# Mutating an antibody Fv against a cupin domain

The target is a bacterial Cupin 2 conserved barrel domain-containing protein.

Target sequence: MEDFKITRVYADQNGDSRFAEVSKPLRHAGDIGFLSEPEQVETISFRKVVPGYDYDFHTAPARQYIILLDGEIEIETSLGEKKQFKAGEILLMEDTTGKGHKTRNLLPQVRHSIFVTLKD

Starting Fv, numbered sequentially along each chain: VH: QVQLVQSGAEVKKPGASVKVSCKASGYDLTYIIINWVRQAPGQGLEWMGWIELEEGETNYAQKVQGRVTMTADTSTSTAYMDLRSLRSDDTAVYYCARESFNSDWPGSIGMKVWGQGTTVTVSS VL: DIVMTQTPLSLSVTPGQPASISCKSSQSLRNLWRVTKLYWYLQKPGQPPQLLIYEVSNRASGVPDRFSGSGSGTDFTLKISRVEAEDVGIYYCMQNLDGLATFGQGTKVEIK

Here is the predicted structure of the unmutated complex.
């Protein structure tokens, strides 16, 4: 059984943000491939991020997927752990409380991403 | 790293104008929003408006609409607040403050960086 | 304009005791992206204001965990679990829903 793996950011019981891995099981779906279980979503938003924004620690405003279309970013947790992410990668942001995380653009260009807010 | 330095104190007579400057430094300024907030002696904070430094877009509080003009000089990374037809109740400390934004969600973290304040005294 | 109403306007607290400040808005502060645009600022004597809490409940960098924010819709609360001498000052709530900010009247917190 193959899994689709996604990096997750969440808040622990002390309010510190942390990385974890989420696995979405992929089930055989006939001749055309494998599918995860469907998920209910509230909204989809498309974003352009310009360089020069002030990037301080912040929480996610809702549980959401972030799909990176281009560019590269670094996420820093409240405990100082850093991970880098590129175009095509997907993040699940679930640190809706606590100290939050910090996002830094690694390239000096405008980047594009999709936000998908999950239904609670 | 990010700093806002304001111009010095001003003493004005009723009917005059005052122009307060707010110089931003310590970063690349491709997209900056500066808020202006004033505080009369013994009174609370009153938001006056904001200006976006690159394109000069502004938004003013209704109470000061028509008397205030906010401008920017991108070559010096300086915002200006010009208040006209001064009255004694315009006596206040005037602050500039930079809006901080969430880099991966459309939202504002708020006014994290504040200038030192500029005292404007309007005496008859 | 969205009106922000704080209660009480003045609060005298014994050191080490809790404090609670209420802020009520004239309309909901929740935007289309489900973000509630409510902020708390502290102005210590002789200083510019400083950000304490953004978007209802998030502490800004460097803010002690004795400060907490809560609320939804139109009713919001700032709590200080144990007031310390350095917490003296005037606390303001602020909304920034549609790019037109308004402050509450302020709550002066003093030590008894």
């Amino acid at each position: 059984m193959e899994d689709f793996k996604i990096t997750r950011v969440y808040a622990d019981q002390n309010g510190d943000s942390r990385f974890a891995e989420v696995s979405k099981p992929l089930r055989h779906a006939g001749d055309i491939g494998f599918l995860s279980e469907p998920e209910q979503v509230e909204t989809i938003s498309f974003r352009k991020v310009v360089p020069g924004y002030d990037y301080d620690f912040h929480t996610a405003p809702a549980r959401q997927y972030i799909i990176l279309l281009d560019g590269e970013i670094e996420i820093e947790t409240s405990l100082g752990e850093k991970k880098q992410f590129k175009a095509g990668e997907i993040l699940l942001m679930e640190d809706t409380t606590g100290k939050g995380h910090k996002t830094r653009n690694l390239l000096p260009q405008v980047r594009h991403s999709i936000f998908v807010t999950l239904k609670d | 790293q990010v700093q806002l330095v304001q111009s010095g104190a001003e003493v004005k007579k009723p009917g005059a104008s005052v122009k307060v400057s707010c110089k931003a430094s310590g970063y690349d300024l491709t997209y900056i929003i500066i808020n202006w907030v004033r505080q009369a002696p013994g009174q609370g904070l009153e938001w006056m408006g904001w200006i976006e430094l690159e394109e000069g877009e502004t938004n003013y509080a209704q109470k000061v609409q028509g008397r205030v003009t906010m401008t920017a000089d991108t070559s010096t990374s300086t915002a200006y607040m010009d208040l006209r037809s001064l009255r004694s109740d315009d006596t206040a400390v005037y602050y500039c403050a930079r809006e901080s934004f969430n880099s991966d969600w459309p939202g504002s973290i708020g006014m994290k960086v504040w200038g030192q304040g500029t005292t404007v005294t309007v005496s008859s | 304009d969205i009106v922000m109403t704080q209660t009480p306007l003045s609060l005298s607290v014994t050191p080490g005791q809790p404090a609670s400040i209420s802020c009520k808005s004239s309309q909901s502060l929740r935007n289309l992206w489900r973000v509630t645009k409510l902020y708390w600022y502290l102005q210590k004597p002789g200083q510019p204001p400083q950000l304490l809490i953004y978007e209802v409940s998030n502490r800004a960098s460097g803010v002690p965990d004795r400060f907490s924010g809560s609320g939804s819709g139109t009713d919001f609360t700032l709590k200080i679990s144990r007031v310390e001498a350095e917490d003296v000052g005037i606390y303001y709530c602020m909304q920034n829903l549609d790019g037109l900010a308004t402050f509450g009247q302020g709550t002066k917190v003093e030590i008894k």

All structures here, and every rise or fall in binding, are computed predictions that no experiment has checked.

1. What does H:Asn102→Gln do in CDR-H3? The variant is level with the starting design by the score. Glutamine keeps the amide and adds a methylene, but neither design settles into a reliable position on the target, so there are no contacts to compare. The start remains the baseline. (H: and L: mark the binder's heavy and light chains; unprefixed residue numbers are the target's.)

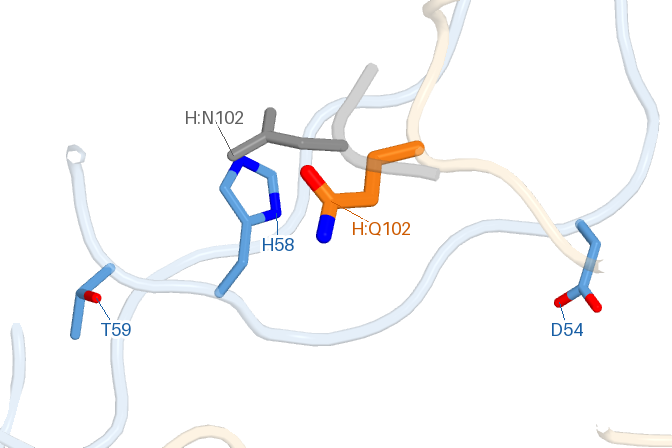
H:Asn102→Gln near Asp54, His58 and Thr59, with the old side chain in gray, the new one in orange and target residues in blue. Here and below, any dashes link polar atoms that lie close in one sampled model; only those that persist from model to model count as bonds in the text.

2. How does H:Asp104→Tyr fare in the same loop? It underperforms in silico and is dropped. A small acid gives way to a bulky aromatic ring, but with the docking uncertain both before and after, contacts cannot explain the decline.

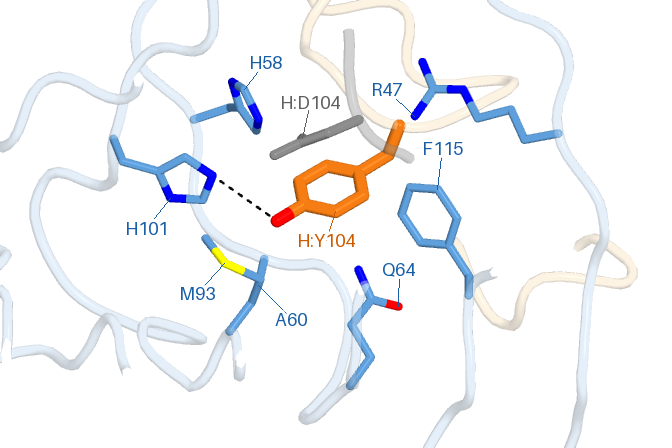
H:Asp104→Tyr with Arg47, His58, His101 and neighboring target residues.

3. What comes of the framework mutation L:Tyr54→Phe? This variant is far superior by the score and becomes the baseline. The Fv now docks convincingly, with the phenyl ring against Asp56 and His58. Only a hydroxyl has gone, which suggests that the tip of tyrosine is awkward to accommodate beside this target loop, although the uncertain earlier structure cannot show why.

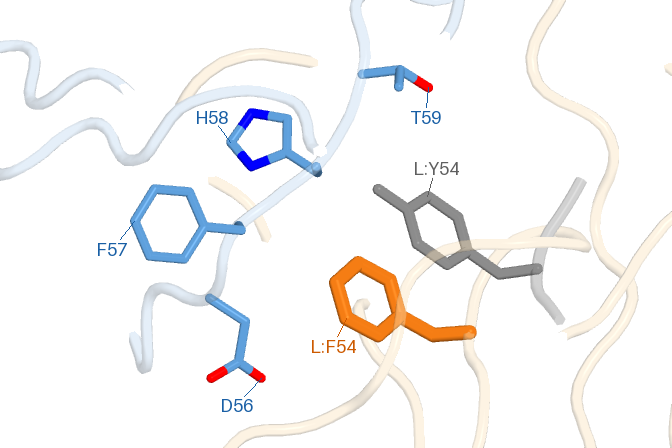
L:Tyr54→Phe beside Asp56, Phe57, His58 and Thr59.

4. What happens with H:Ile109→Trp + L:Asn58→Leu? The pair underperforms in silico and is set aside. In CDR-H3, isoleucine only grazes Asp54 and Asp56, whereas tryptophan lies against Asp56, Phe57 and His58. In CDR-L2, leucine still touches His58 but cannot make asparagine's hydrogen bond to the Thr59 backbone. Elsewhere, the backbone bonds from H:Ser103 to Arg111 and H:Trp105 to Arg47 disappear, and L:Phe54 leaves His58. The added hydrophobic contact seems poor compensation for the polar bonds lost.

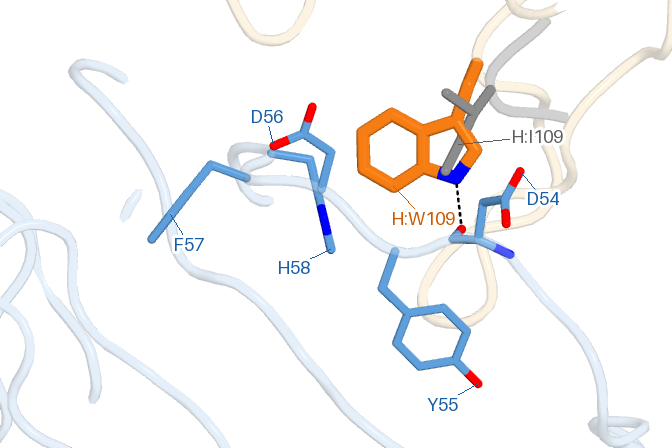
H:Ile109→Trp beside the target stretch from Asp54 to His58.

5. Where does L:Arg34→Ser + L:Asn58→His lead? It is far inferior by the score, and the baseline stands. The CDR-L1 arginine forms a salt bridge with Glu42 and rests on Ala62 and Thr117, while the asparagine engages His58 and Thr59. Neither replacement holds a lasting contact. H:Trp105 also loses its hydrogen bond to His58 and its packing with Gln64 and Ile66, so these light-chain residues may together help seat CDR-H3.

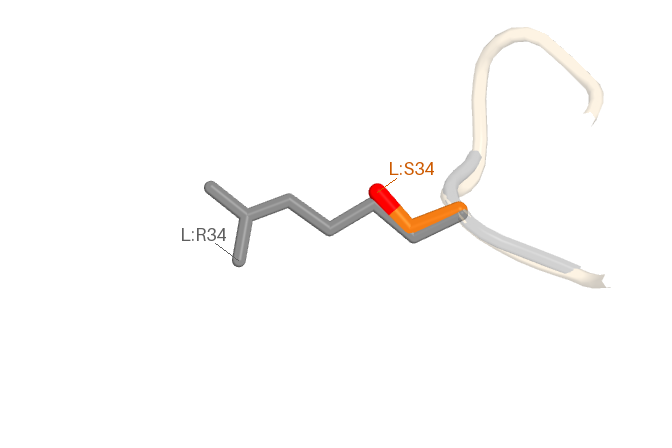
L:Arg34→Ser, with the old binder overlaid on the new pose and no target residue near enough to draw.

6. What is the effect of H:Asp28→Glu + H:Thr30→Lys in CDR-H1? The score is essentially unchanged, and neither mutation is kept. The aspartate just brushes Gly52, and the threonine Pro51 and Tyr53. Their longer replacements find no stable partner, while H:Trp105 picks up a contact with Thr59. Such marginal contacts apparently cost little to lose.

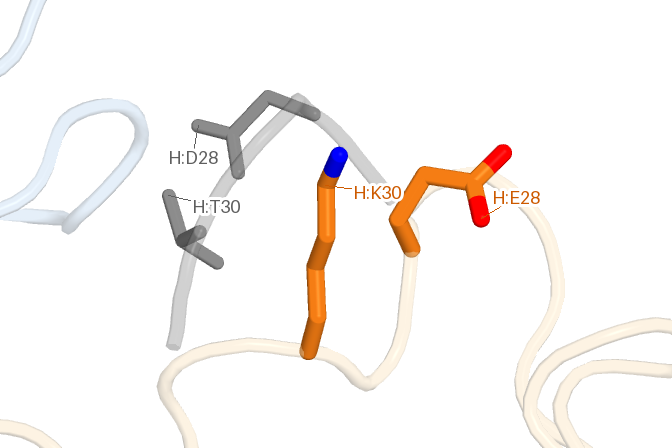
H:Thr30→Lys and H:Asp28→Glu, with the old binder overlaid on the new pose and no target residue within drawing range.

7. How about H:Ser103→Gln + H:Trp105→Leu + L:Arg34→Tyr? The combination outperforms the baseline in silico and replaces it. Serine bonds to Arg47 and Arg111 through its backbone alone. Glutamine keeps the Arg111 bond, reaches out to hydrogen-bond with Asn105 and the Gly52 backbone, and touches Tyr55 and Thr103. Leucine gives up tryptophan's contacts with His58, Thr59 and Phe115, but retains the backbone bond to Arg47 and the largely nonpolar patch of Ala60, Pro61, Gln64, Ile66 and Met93. Tyrosine trades the Glu42 salt bridge for a hydrogen bond to Thr43 and adds Pro61 to the packing with Ala62 and Thr117. Meanwhile, H:Arg98 and H:Ser100 engage Asp54, though the bonds from H:Asp104 to Arg47 and L:Trp33 to Ser45 go. The gain cannot be assigned to any one mutation.

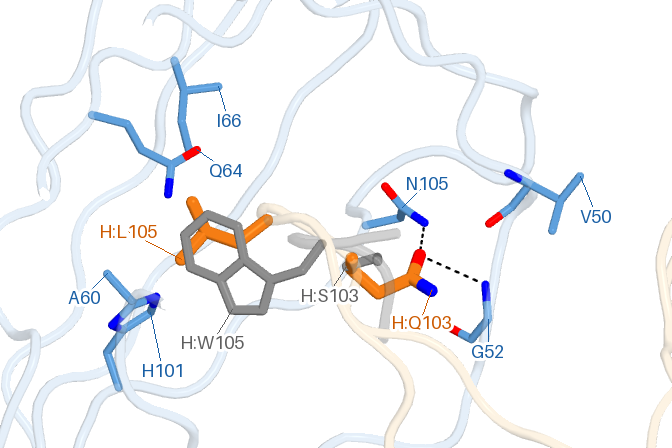
H:Trp105→Leu and H:Ser103→Gln among target residues including Gly52, Ala60, Gln64, Ile66 and Asn105.

8. What does H:Val113→Gly + L:Tyr34→Leu + L:Arg59→Glu change? It roughly ties with the baseline by the score and is not adopted. Glycine loses valine's faint contact with Asp54, and position L:59 only skims Phe57 with either charge. Leucine keeps Ala62 but lets go of Thr43, Pro61 and Thr117. The contacts do not explain why that loss is tolerated here.

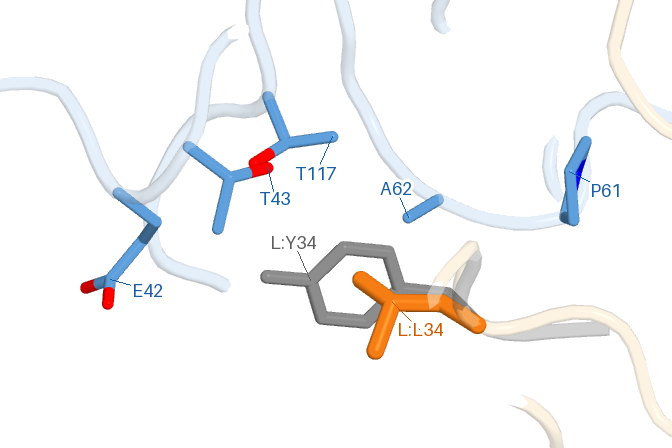
L:Tyr34→Leu with Glu42, Thr43, Pro61, Ala62 and Thr117.

9. And H:Tyr31→Ala + L:Phe54→His? This pair is superior by the score and is carried forward as the baseline. In CDR-H1, alanine touches Val50 just as tyrosine does, so the ring appears dispensable. Histidine stays against His58 and exchanges phenylalanine's packing with Asp56 for a hydrogen bond to the Phe57 backbone. A compact ring with polar nitrogens plausibly suits this loop, though the mutations are not tested separately. H:Lys112 also gains a bond to the Tyr55 backbone, and H:Gln103 shifts its packing from Thr103 to Gly52 and Asn105.

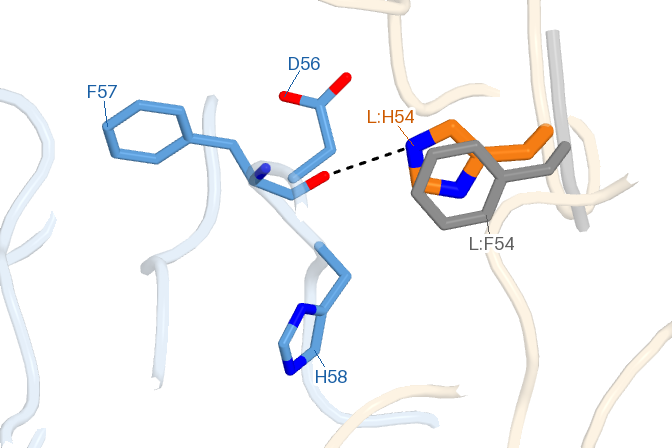
L:Phe54→His next to Asp56, Phe57 and His58.

10. What follows from L:Ala60→Tyr in CDR-L2? The variant is inferior by the score, so alanine stays. Tyrosine turns a glancing contact with Asp56 into real packing, and L:His54 gains a hydrogen bond to that aspartate. However, H:Lys112 loses its salt bridge to Asp56 and its bond to the Tyr55 backbone, packing against Asp54 instead, and H:Asp28 parts from Tyr53. The ring probably crowds a site that the lysine serves better.

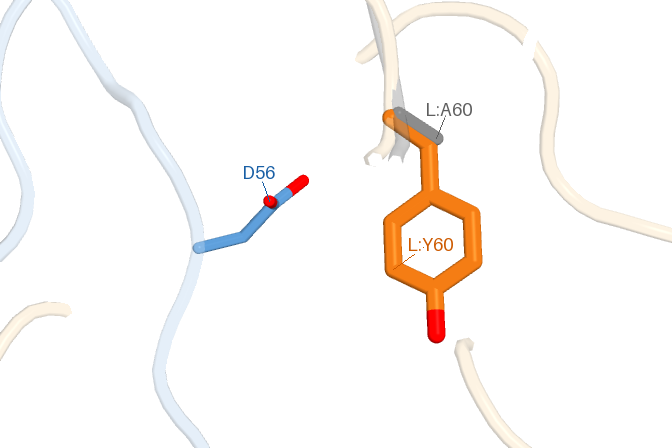
L:Ala60→Tyr beside Asp56.

11. How does H:Lys112→Arg + L:Val35→Ile compare? It underperforms in silico and is not kept. Arginine preserves lysine's salt bridges to Asp54 and Asp56 and its bond to the Tyr55 backbone, adding some packing with Asp56. In CDR-L1, isoleucine rests on Pro61 as valine does. H:Leu105 swaps Pro61 for Phe115, perhaps nudged by the larger isoleucine, but contacts this similar offer no firm explanation.

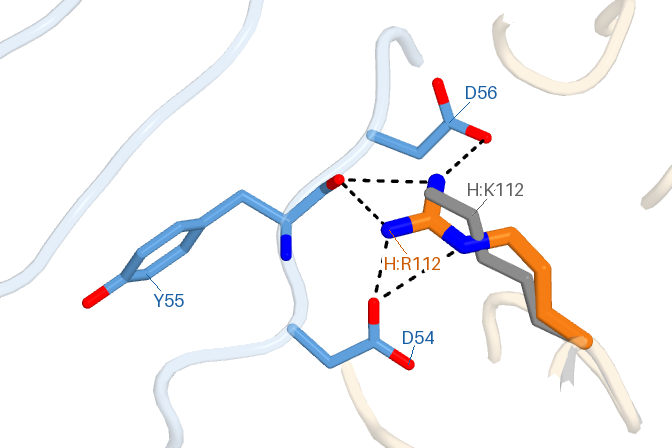
H:Lys112→Arg with Asp54, Tyr55 and Asp56.

12. What results from H:Leu105→Ile + L:Tyr34→Lys? By the score it is inferior, and the baseline holds. Isoleucine keeps Arg47, Ala60, Pro61 and Ile66 and gains His58, but no longer reaches Gln64 or Met93. Branching closer to the backbone may leave the patch less well filled. Lysine makes a salt bridge with Glu42 and keeps Ala62 and Thr117, while losing tyrosine's contacts with Thr43 and Pro61. H:Asp28 also leaves Tyr53. The salt bridge is not enough to carry this pair.

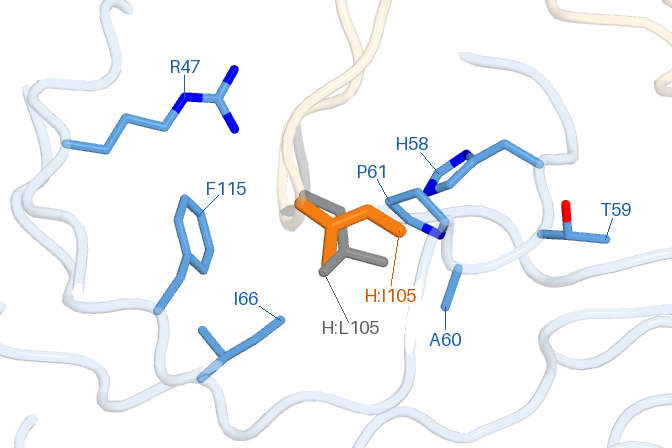
H:Leu105→Ile among target residues including Arg47, His58, Ala60, Pro61 and Ile66.

13. What about H:Asp104→Glu + L:Tyr34→Leu? This variant underperforms by a wide margin in silico and is discarded. Glutamate reproduces aspartate's hydrogen bonds to His58, His101 and Thr103. Leucine again keeps only Ala62, and H:Gln103 loses its packing with Asn105. Since the same leucine is tolerated in variant 8, suspicion falls on glutamate, whose extra length may strain the loop. That earlier variant has a different background, however, and the contacts show no direct fault in the glutamate.

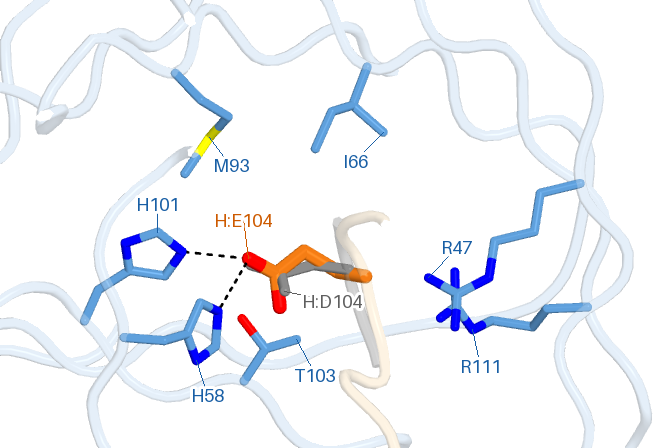
H:Asp104→Glu with His58, His101, Thr103 and surrounding target residues.

14. What does H:Gln103→Ser + H:Leu105→Trp + L:His54→Tyr bring? Restoring these starting residues is far inferior by the score, and the baseline is retained. Serine keeps the backbone bond to Arg111 and touches Tyr53, but loses Gly52 and Asn105. Tryptophan holds Arg47, Pro61 and Gln64 and gains Phe115, at the expense of Ala60, Ile66 and Met93. Tyrosine still bonds to the Phe57 backbone and lies against Asp56 and His58, so that bond alone cannot account for a preference for histidine. Nearby, H:Lys112 and L:Ser61 lose their respective backbone-mediated bonds with Tyr55 and Asp56, and H:Asp28 loses Tyr53. The damage looks spread across the interface.

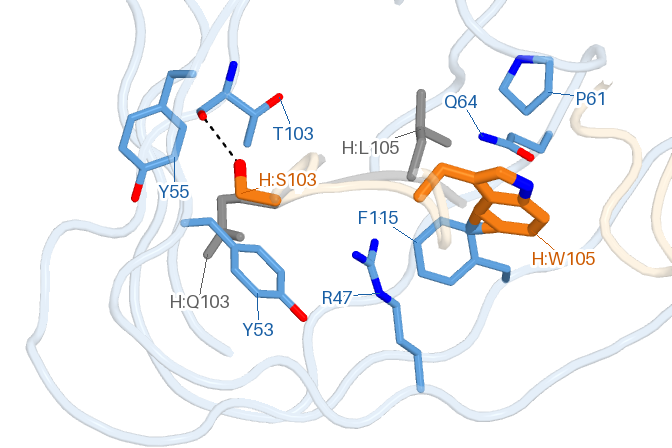
H:Leu105→Trp and H:Gln103→Ser with target residues including Arg47, Tyr53, Pro61, Gln64 and Phe115.

15. How does H:Asp104→Gln + H:Val113→Leu + L:Ser61→Ile turn out? It heavily underperforms in silico and is dropped. The Fv no longer has a dependable placement, so the new contacts cannot be read. In the baseline, the aspartate bonds to His58, His101 and Thr103, the CDR-L2 serine bonds to Asp56, and the valine hardly meets Asp54. Removing the aspartate's charge and the serine's hydroxyl are both plausible causes.

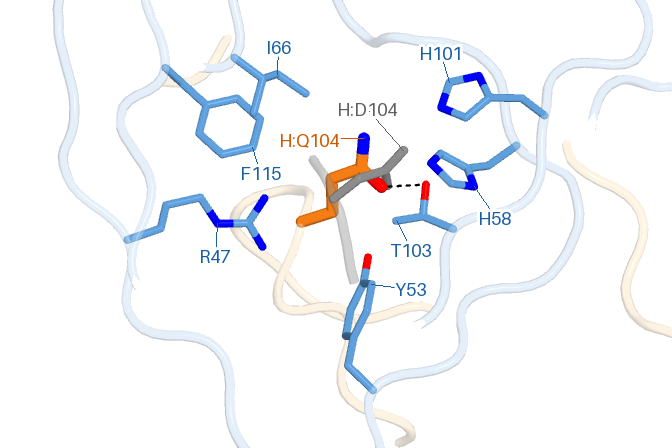
H:Asp104→Gln with His58, His101, Thr103 and nearby target residues.

16. What is the outcome of H:Asp28→Ser + H:Ser100→Thr? The pair is inferior by the score and is left behind. Serine at H:28 loses aspartate's contact with Tyr53. In CDR-H3, threonine still sits against Asp54, but its hydrogen bond goes to that residue's backbone, whereas serine's goes to the side chain. The added methyl may turn the hydroxyl away from the carboxylate, though either mutation could be responsible.

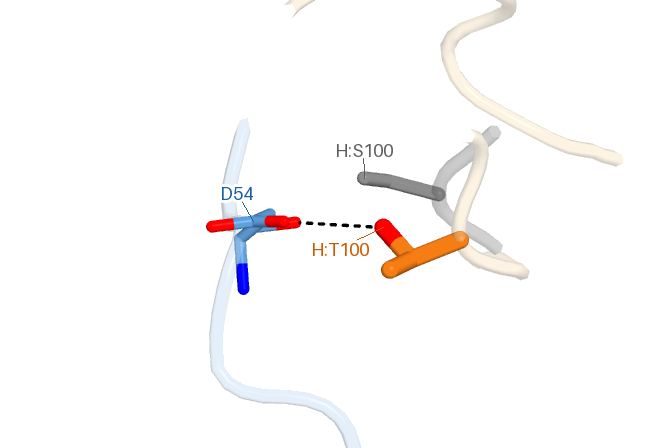
H:Ser100→Thr beside Asp54.

17. Where does H:Ser100→Lys + H:Gln103→Lys + L:Ser61→Lys leave the design? It is far inferior by the score, and the baseline is unchanged. No trustworthy docked structure emerges. The serines it removes hydrogen-bond to Asp54 and Asp56, and the glutamine bonds to Gly52, Asn105 and Arg111. Lysines might seem natural partners for the aspartates, but H:Arg98 and H:Lys112 already supply positive charge there. More long, charged side chains may crowd and repel one another, and a lysine at H:103 would also lie near Arg111.

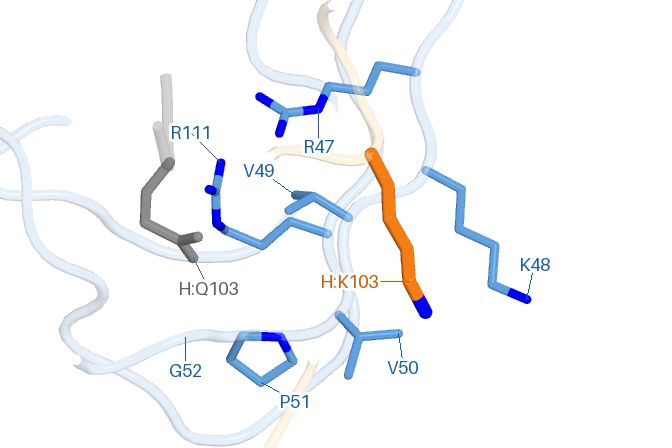
H:Gln103→Lys, with the variant overlaid on the earlier design's pose near Arg47, Val50, Gly52 and Arg111.

The best design overall is variant 9, which is far superior to the start by the score and has a confidently predicted interface. It carries H:Tyr31→Ala + H:Ser103→Gln + H:Trp105→Leu + L:Arg34→Tyr + L:Tyr54→His.

Final sequence: VH: QVQLVQSGAEVKKPGASVKVSCKASGYDLTAIIINWVRQAPGQGLEWMGWIELEEGETNYAQKVQGRVTMTADTSTSTAYMDLRSLRSDDTAVYYCARESFNQDLPGSIGMKVWGQGTTVTVSS VL: DIVMTQTPLSLSVTPGQPASISCKSSQSLRNLWYVTKLYWYLQKPGQPPQLLIHEVSNRASGVPDRFSGSGSGTDFTLKISRVEAEDVGIYYCMQNLDGLATFGQGTKVEIK

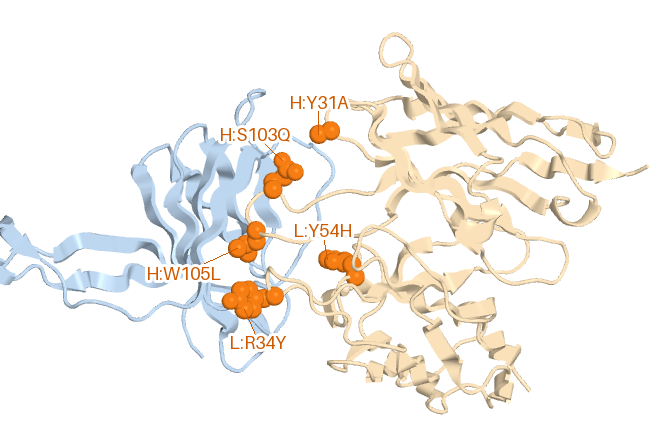
The whole final complex, with the target in pale blue, the binder in pale orange and side chains that differ from the start as orange spheres.

So what does this target want from a binder? The predictions favor a CDR-H3 with closely fitted side chains: a short acid at H:104 for His58, His101 and Thr103, an amide at H:103 for Gly52 and Asn105, and leucine at H:105 for the patch around Pro61, Ile66 and Met93. The loop's backbone adds hydrogen bonds to Arg47 and Arg111.

Around Asp54 and Asp56, they favor the positive charges of H:Arg98 and H:Lys112 alongside the small hydroxyls of H:Ser100 and L:Ser61. The stretch from Phe57 to Thr59 suits histidine or phenylalanine at L:54 and asparagine at L:58. Tyrosine at L:34 covers Thr43, Pro61, Ala62 and Thr117, although leucine is tolerated in one combination, and alanine suffices at H:31.

The predictions argue against tyrosine at L:54 or L:60, longer or neutral replacements for H:Asp104, and piling extra lysines into the interface. Many of these preferences rest on combined mutations and are tentative, but added bulk repeatedly fails to pay in silico when existing hydrogen bonds are lost with it.